Scientist: The target is the sugar 3,4-ketoisomerase QdtA cupin domain-containing protein from Adhaeribacter: MLEPRIWEPEPVLFAADFAGDKNRGYLVSTQQAANLPFTIRRVFWSFGMREDLNKGEHAHRLDQKILVALQGQVVIQTETTQIRQFNLDSPFQALYVPALCWIKLRYSPASILLAFSSTDYAEADYIRNYAEFKQLRQLRNL

The starting minibinder is: NDESEEELAELMERFSELAQEVIDVSRKLHETEDPEEKKELQQQMNSLMQQIIAVAKEIAKRQ

Predicted structure:
């Protein structure tokens, strides 16, 4: 069984020149393409509802994600050792979310979030109970 | 109207096709050891990412 490669143990906001801006994209895009942190197994998108306030509220045992806000704003709260907050409001930035990172998301109206996942969908990979998440992190000395 | 619905359906189909290509190229990047092939696949991935983002933006305009 192949072990997944883990890029970073903590969430990381990084520059992502996926959008192809003529004024910026020519210099940055070739370098950024070389730095994908994992083999992508799934690509999907989420759409913010008009009154959506909170989404997510889970962690993954193995799955890693890259998140890009294509339109609007998506505020993402992450928890590993500490709680952090990221405001994704540009397609030129991306958030890496490692495994064993609890997330909550809040979408602005009409926002679009593009997601790249390191694993196929598997319900068994979800941790939907916060107490279980905290317990698992403690058992693994994280 | 029917034209707007057809345009959205075509964009959704295009997104699905691009998503599959991204997945395929990502798999090949994981498997290759040849530096020149890796460089070509990385360029392919960059192009695919730009395309999938552009299609998603077009879909968003119609929401």
């Amino acid at each position: 069984m192949l072990e997944p490669r883990i890029w970073e143990p903590e969430p990381v906001l990084f520059a992502a020149d996926f959008a192809g801006d003529k004024n910026r994209g020519y210099l940055v895009s070739t370098q950024q393409a070389a730095n994908l942190p994992f083999t992508i197994r799934r690509v999907f998108w989420s759409f913010g509802m008009r009154e959506d306030l909170n989404k997510g509220e889970h962690a993954h045992r193995l799955d890693q994600k890259i998140l890009v806000a294509l339109q609007g704003q998506v505020v993402i709260q992450t928890e590993t050792t500490q709680i952090r907050q990221f405001n994704l409001d540009s397609p030129f930035q991306a958030l890496y979310v490692p495994a064993l990172c609890w997330i909550k998301l809040r979408y602005s109206p009409a926002s679009i979030l593009l997601a790249f996942s390191s694993t196929d969908y598997a319900e068994a990979d979800y941790i939907r109970n916060y107490a279980e998440f905290k317990q698992l992190r403690q058992l693994r000395n994280l | 109207n029917d034209e707007s619905e057809e345009e959205l359906a075509e964009l959704m189909e295009r997104f699905s096709e691009l998503a599959q290509e991204v997945i395929d190229v990502s798999r090949k990047l994981h498997e290759t050891e040849d530096p020149e092939e890796k460089k070509e696949l990385q360029q392919q991935m960059n192009s695919l990412m730009q395309q999938i983002i552009a299609v998603a933006k077009e879909i968003a305009k119609r929401q």

Structures and binding effects here are model predictions, so experiments might show something different.

Does a variant with binder alanine 19 to tyrosine, glutamine 42 to methionine, asparagine 46 to leucine and glutamine 63 to isoleucine retain less affinity than the start?

Colleague: Yes, it is predicted to retain less. The mutations add hydrophobic surface on both helices and the tail, but neither design can be placed reliably on the target, so contacts offer no explanation. The start remains the running best.

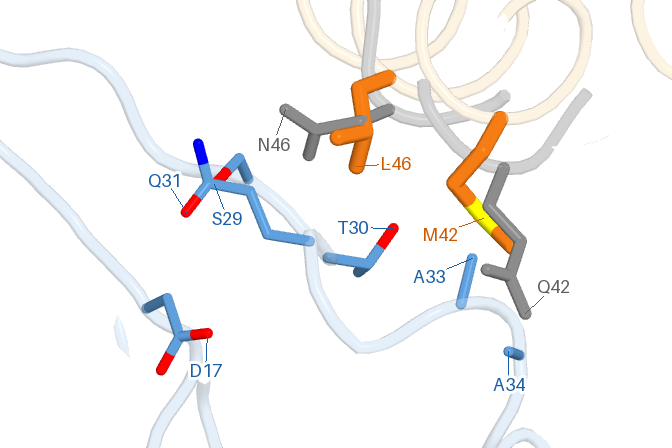
Binder asparagine 46 to leucine and glutamine 42 to methionine, with old side chains gray, new ones orange, and target residues including Asp17, Thr30 and Ala34 blue. These views use one predicted model apiece and draw its polar contacts as dashes; only those that persist from model to model count as bonds in the text.

Scientist: Is it true that asparagine 46 to glycine with glutamine 50 to methionine would leave binding unaffected?

Colleague: Yes, predicted binding is essentially unaffected. The binder's second helix loses two polar amides, its placement stays uncertain, and neither mutation is kept.

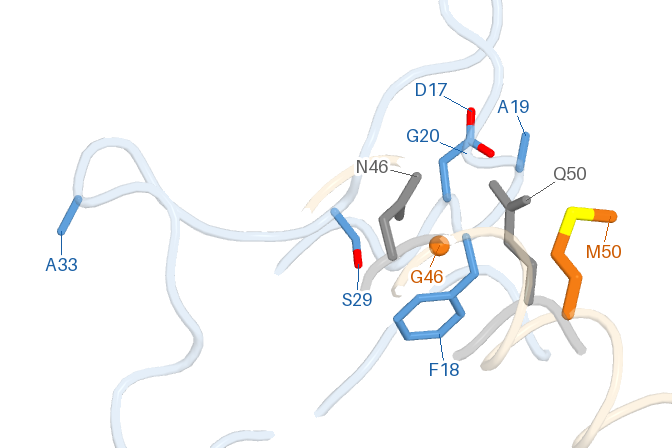
Binder asparagine 46 to glycine and glutamine 50 to methionine, with target Asp17, Phe18 and Ala19.

Scientist: If glutamine 50 to methionine came with glutamine 63 to methionine, would you call the result stronger or weaker?

Colleague: Neither; its computed binding is comparable to the start's. Flexible nonpolar side chains on the second helix and tail still yield no clear docking arrangement.

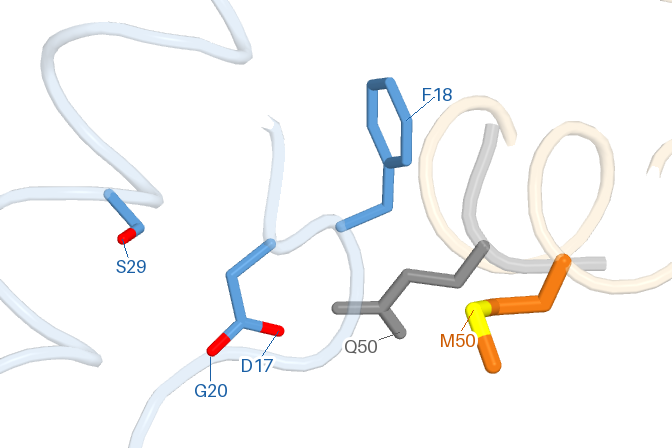
Binder glutamine 50 to methionine, with target Asp17, Phe18 and Gly20.

Scientist: Is a variant with methionine 12 to histidine, alanine 19 to glycine, asparagine 46 to glycine and serine 47 to alanine a stronger or weaker binder?

Colleague: Stronger, by prediction, and a defined interface appears. On the binder's first helix, His12 rests against the aromatic rings of target Trp45 and Phe47, while Gly19 grazes target Val43. On the second, Gly46 brushes target Phe18 and Ala47 makes no lasting contact. This variant alone cannot divide the credit, and all four mutations enter the running best.

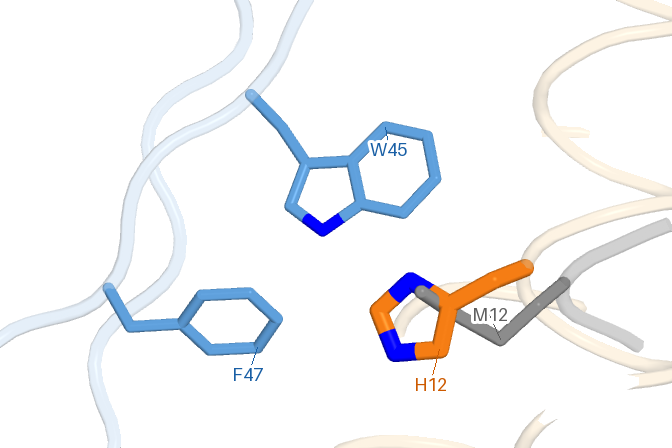
Binder methionine 12 to histidine, with target Trp45 and Phe47.

Scientist: Does the isoleucine 23 to phenylalanine variant retain less affinity than that running best?

Colleague: Yes, far less is predicted. Binder Ile23, on the first helix, lies against a target strand at Arg41, Arg42 and Val43. With phenylalanine the docking becomes uncertain, suggesting that a larger, rigid ring doesn't fit there.

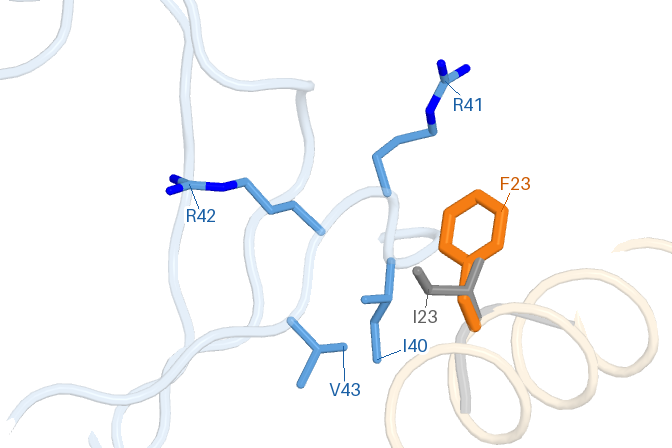
Binder isoleucine 23 to phenylalanine, overlaid on the earlier design's pose, with target Arg41, Arg42 and Val43.

Scientist: Would phenylalanine 15 to arginine leave binding unaffected?

Colleague: No, predicted binding drops sharply. Binder Phe15, also on the first helix, nestles against target Trp45 and Leu114, whereas the variant has no dependable placement. Burying a charge on that hydrophobic patch is probably costly.

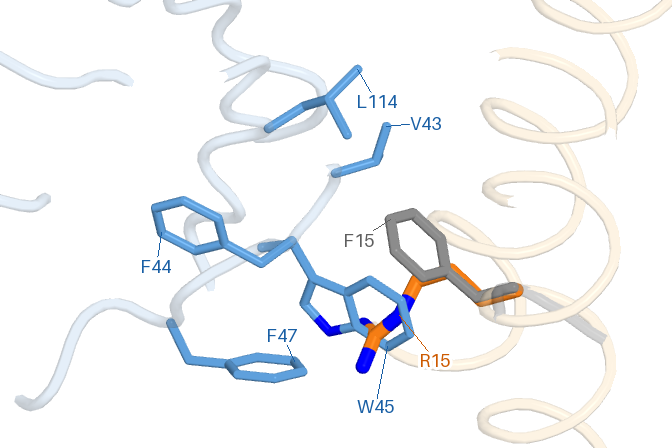
Binder phenylalanine 15 to arginine, overlaid on the earlier pose, with target Trp45 and Leu114.

Scientist: With glycine 19 to alanine, would you call the binder stronger or weaker?

Colleague: Weaker, as modelled. Binder Gly19 just reaches target Val43, and restoring the methyl group unsettles the docking. This isolates one of the four earlier mutations and supports keeping it. Alanine usually suits a helix better, so glycine probably helps by letting the helix approach the strand closely.

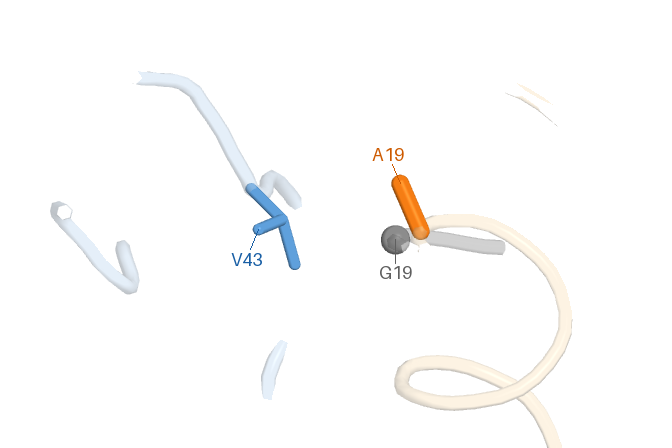
Binder glycine 19 to alanine, with target Val43.

Scientist: Is the variant with phenylalanine 15 to histidine and isoleucine 52 to methionine stronger or weaker than the running best?

Colleague: Much weaker in the predictions. Binder Phe15 and Ile52 converge on target Leu114 from different helices, with the ring also meeting target Trp45. The variant has no clear binding position. Histidine's polarity may suit this patch poorly, as arginine's charge seems to, though the methionine could contribute.

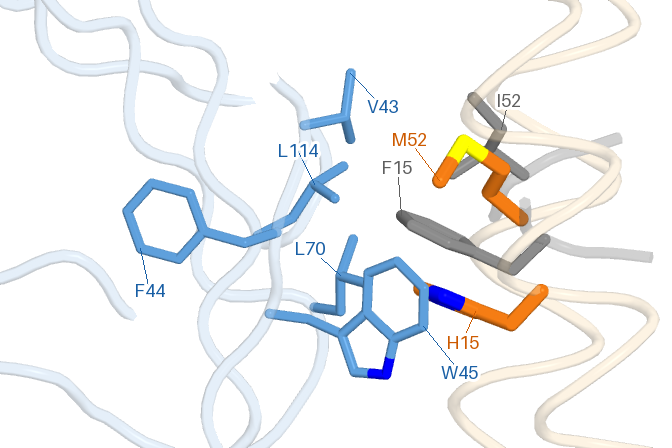
Binder phenylalanine 15 to histidine and isoleucine 52 to methionine, with target Trp45, Leu70 and Leu114.

Scientist: Does a variant with leucine 29 to methionine, histidine 30 to arginine, glutamine 42 to leucine and isoleucine 52 to leucine retain less affinity?

Colleague: Yes, its computed affinity is lower. Beforehand, binder Leu29 meets target Ala34 and binder Ile52 meets target Leu114. Binder His30 skims target Thr39, and binder Gln42 skims target Thr30, Gln31 and Ala34. Afterwards the arrangement is unresolved, and no single mutation can be blamed.

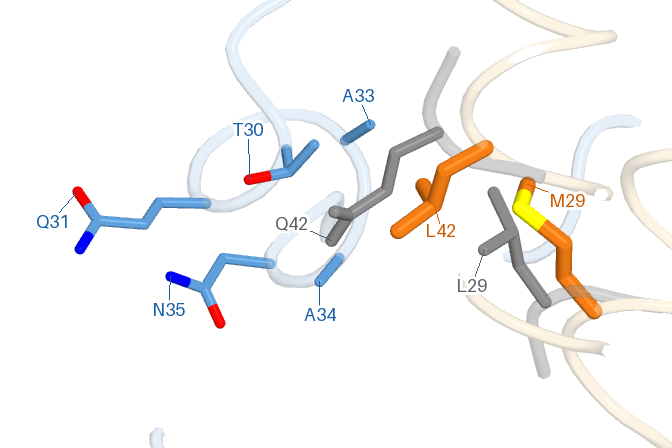
Binder glutamine 42 to leucine and leucine 29 to methionine, with target Thr30, Gln31 and Ala34.

Scientist: Would serine 26 to threonine, glutamine 50 to arginine, alanine 56 to aspartate and glutamine 63 to leucine together leave binding unaffected?

Colleague: No, binding is expected to fall steeply, and the docking becomes unreliable. In the running best, binder Ser26 hydrogen-bonds to the backbone of target Ile40, and binder Ala56 sits against target Leu70 and Ile112. Binder Gln50 brushes target Phe18 and Ala19, while binder Gln63 leans on target Phe47. Aspartate among hydrophobic residues is a plausible cause, as is threonine crowding the hydrogen bond, but neither is isolated.

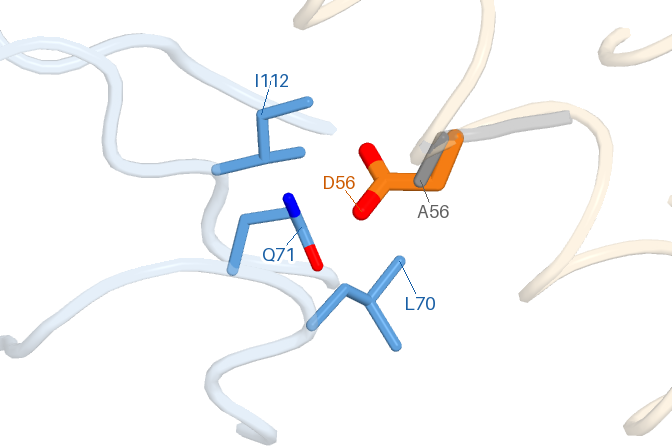
Binder alanine 56 to aspartate, overlaid on the earlier pose, with target Leu70, Gln71 and Ile112.

Scientist: If alanine 60 to methionine were made, would the result be stronger or weaker?

Colleague: Weaker, by prediction. Binder Ala60, late in the second helix, tucks against target Gln71. The variant cannot be placed with confidence, perhaps because the longer side chain lacks room.

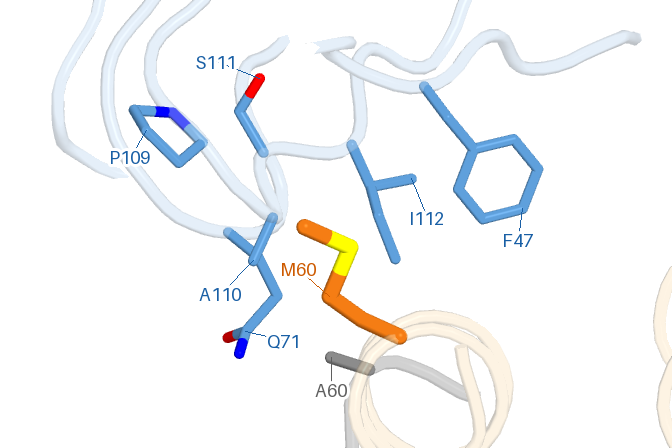
Binder alanine 60 to methionine, overlaid on the earlier pose, with target Phe47, Gln71 and Ile112.

Scientist: Is the glutamine 43 to asparagine variant a stronger or weaker binder?

Colleague: It is modelled as weaker. Binder Gln43, on the second helix, only grazes target Thr30, yet shortening it leaves the docking uncertain. So light a contact doesn't explain the loss.

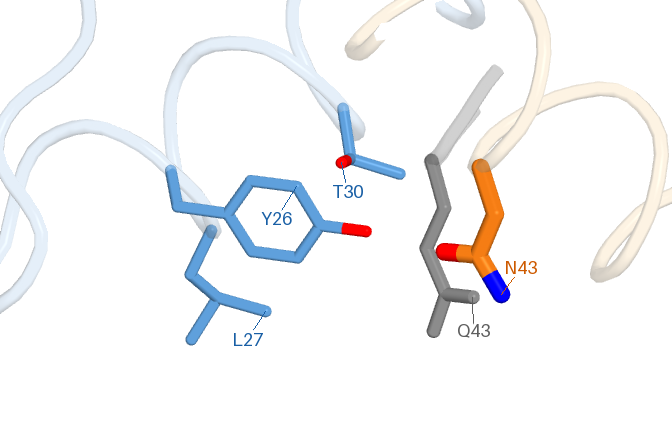
Binder glutamine 43 to asparagine, with target Tyr26, Leu27 and Thr30.

Scientist: Does the variant with glutamine 50 to tyrosine and alanine 56 to glycine retain less affinity?

Colleague: Yes, predicted affinity falls, with no settled placement. Tyrosine adds bulk where glutamine skims target Phe18 and Ala19. Glycine removes the methyl facing target Leu70 and Ile112 and may loosen the helix. Either could be responsible.

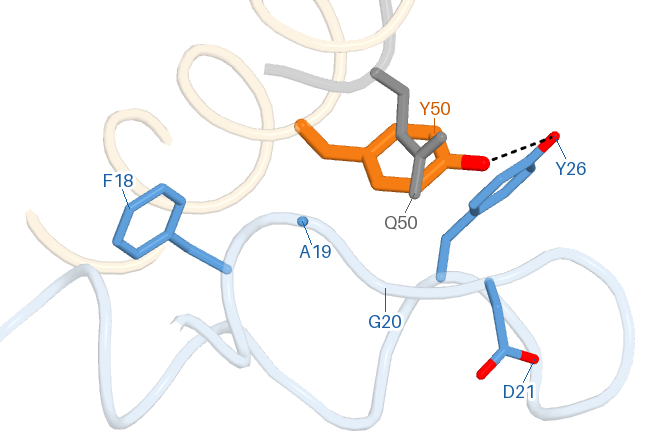
Binder glutamine 50 to tyrosine, with target Phe18, Ala19 and Gly20.

Scientist: Is it true that methionine 45 to phenylalanine would leave binding unaffected?

Colleague: No, predicted binding rises greatly. Binder Met45, on the second helix, has no consistent target contact, while phenylalanine reaches target Phe18, Leu36 and Phe116. Its broad, rigid ring seems to fill a hydrophobic hollow that methionine leaves open. This becomes the running best.

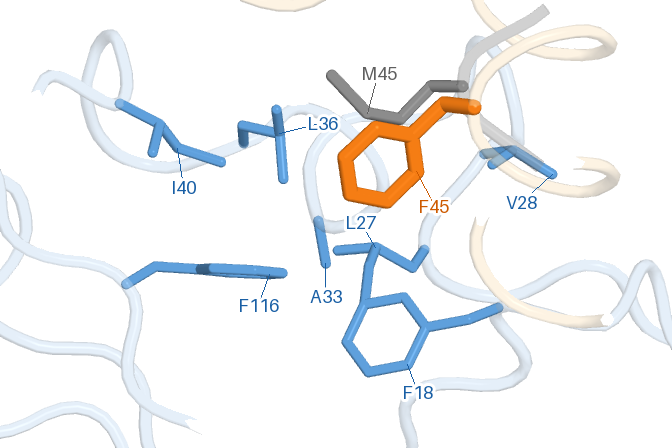
Binder methionine 45 to phenylalanine, with target Phe18, Leu36 and Phe116.

Scientist: With phenylalanine 15 to methionine and serine 16 to alanine, would you call the result stronger or weaker?

Colleague: Stronger, as computed, and both carry forward. Binder Met15 keeps the contact with target Trp45 but loses the one phenylalanine makes with target Leu70 in the preceding design. Binder Ala16, like serine, only brushes target Trp45. Those contacts don't explain the gain. Methionine keeps the site nonpolar and alanine may steady the helix, but their effects aren't separated.

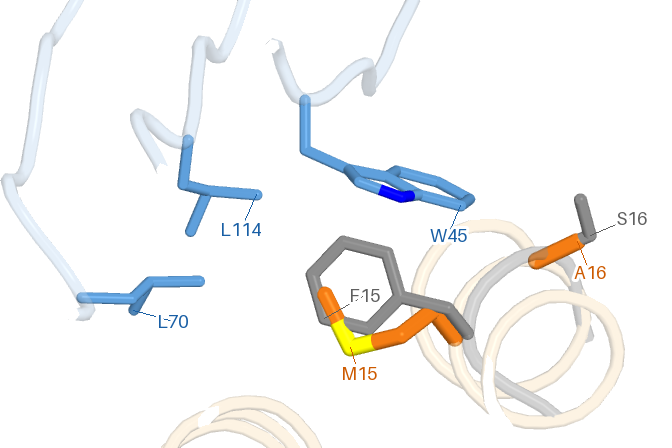
Binder phenylalanine 15 to methionine and serine 16 to alanine, with target Trp45, Leu70 and Leu114.

Scientist: Is a variant with methionine 15 to phenylalanine, glutamine 43 to glutamate, phenylalanine 45 to methionine and glycine 46 to asparagine stronger or weaker than the running best?

Colleague: Far weaker, by prediction. Binder Phe45 engages target Phe18, Leu36, Ile40 and Phe116, of which methionine merely grazes Leu36. Binder position 46 shifts its light contacts from target Phe18 and Ala19 to Asp17 and Phe18, and position 43 has no persistent partner either way. Binder Phe15 adds target Leu70 and Leu114, binder Gln63 gains target Phe47, and binder Gln42 loses target Ala34. Given its earlier effect alone, losing the ring at 45 probably dominates.

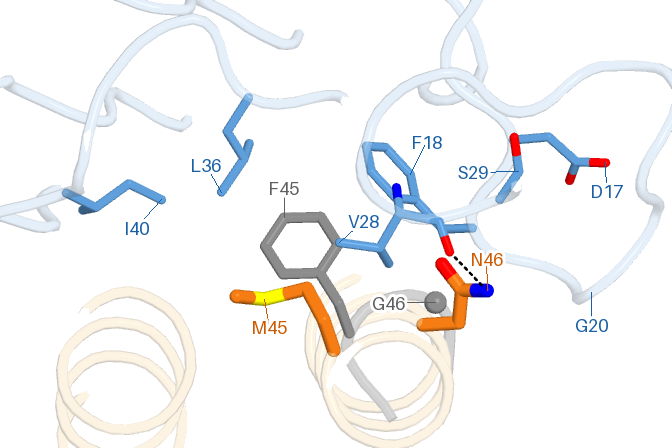
Binder phenylalanine 45 to methionine and glycine 46 to asparagine, with target Asp17, Phe18, Leu36 and Ile40.

Scientist: Does the serine 26 to leucine variant retain less affinity than the running best?

Colleague: Yes, much less is expected. Binder Ser26, on the first helix, fits against target Ile40 and hydrogen-bonds to its backbone. Leucine is bulkier and lacks the hydroxyl, and either difference could explain why the variant has no reliable docking.

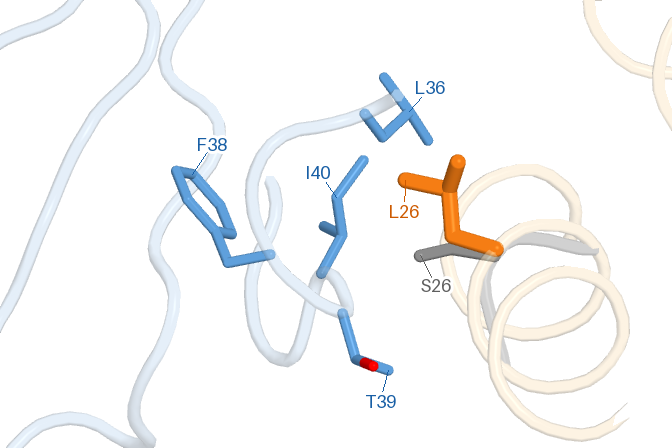
Binder serine 26 to leucine, overlaid on the earlier pose, with target Phe38, Thr39 and Ile40.

Scientist: Would glycine 46 to isoleucine with alanine 56 to aspartate leave binding unaffected?

Colleague: No, modelled binding drops heavily and the interface is no longer defined. Isoleucine adds branched bulk where glycine skims target Phe18 and Ala19, and aspartate puts a charge where alanine meets target Leu70. Both variants containing binder Asp56 fare very poorly, though it never appears alone.

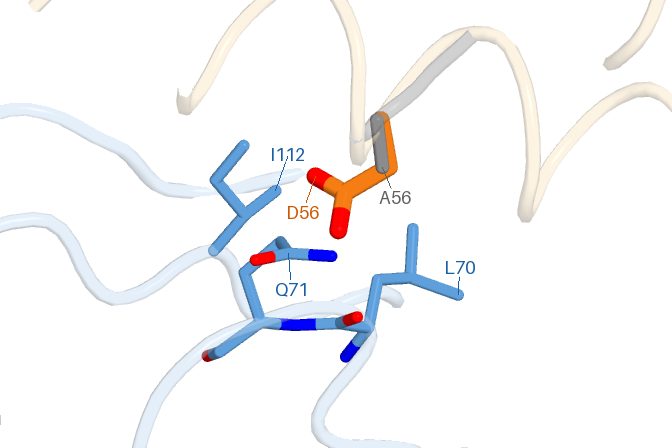
Binder alanine 56 to aspartate, overlaid on the earlier pose, with target Leu70, Gln71 and Ile112.

Scientist: Which design comes out best overall?

Colleague: The one carrying methionine 12 to histidine, phenylalanine 15 to methionine, serine 16 to alanine, alanine 19 to glycine, methionine 45 to phenylalanine, asparagine 46 to glycine and serine 47 to alanine. It is predicted to bind far better than the start, with a confidently modelled interface. Its sequence is: NDESEEELAELHERMAELGQEVIDVSRKLHETEDPEEKKELQQQFGALMQQIIAVAKEIAKRQ

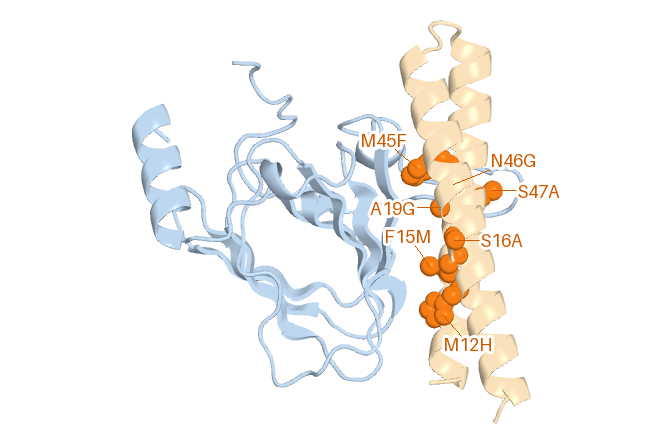
The final complex, with the target pale blue, the binder pale orange and side chains that differ from the start as orange spheres.

Scientist: What does this target want from a binder?

Colleague: The predictions favor a closely fitting, mostly hydrophobic face. The clearest gain is an aromatic ring at binder position 45, among target Phe18, Leu36, Ile40 and Phe116. Binder Val22 and Met49 also meet target Phe116, binder Ile52 and Ala56 cover target Leu70, and binder Ile53 and Ile59 reach target Pro91 and Ile112, respectively. Against target Trp45, they favor a nonpolar residue at binder position 15, such as methionine.

The favored design also has polar side chains where hydrogen bonds are available: binder His12 to target Trp45, binder His30 to target Thr39, and the small binder Ser26 to the backbone of target Ile40.

Elsewhere on the binder, the predictions favor glycine at 19, isoleucine over phenylalanine at 23, glutamine over asparagine at 43 and alanine over methionine at 60. They argue against arginine at 15 and leucine at 26 and, less certainly because other mutations come along, against histidine at 15, bulk at 46 and aspartate at 56.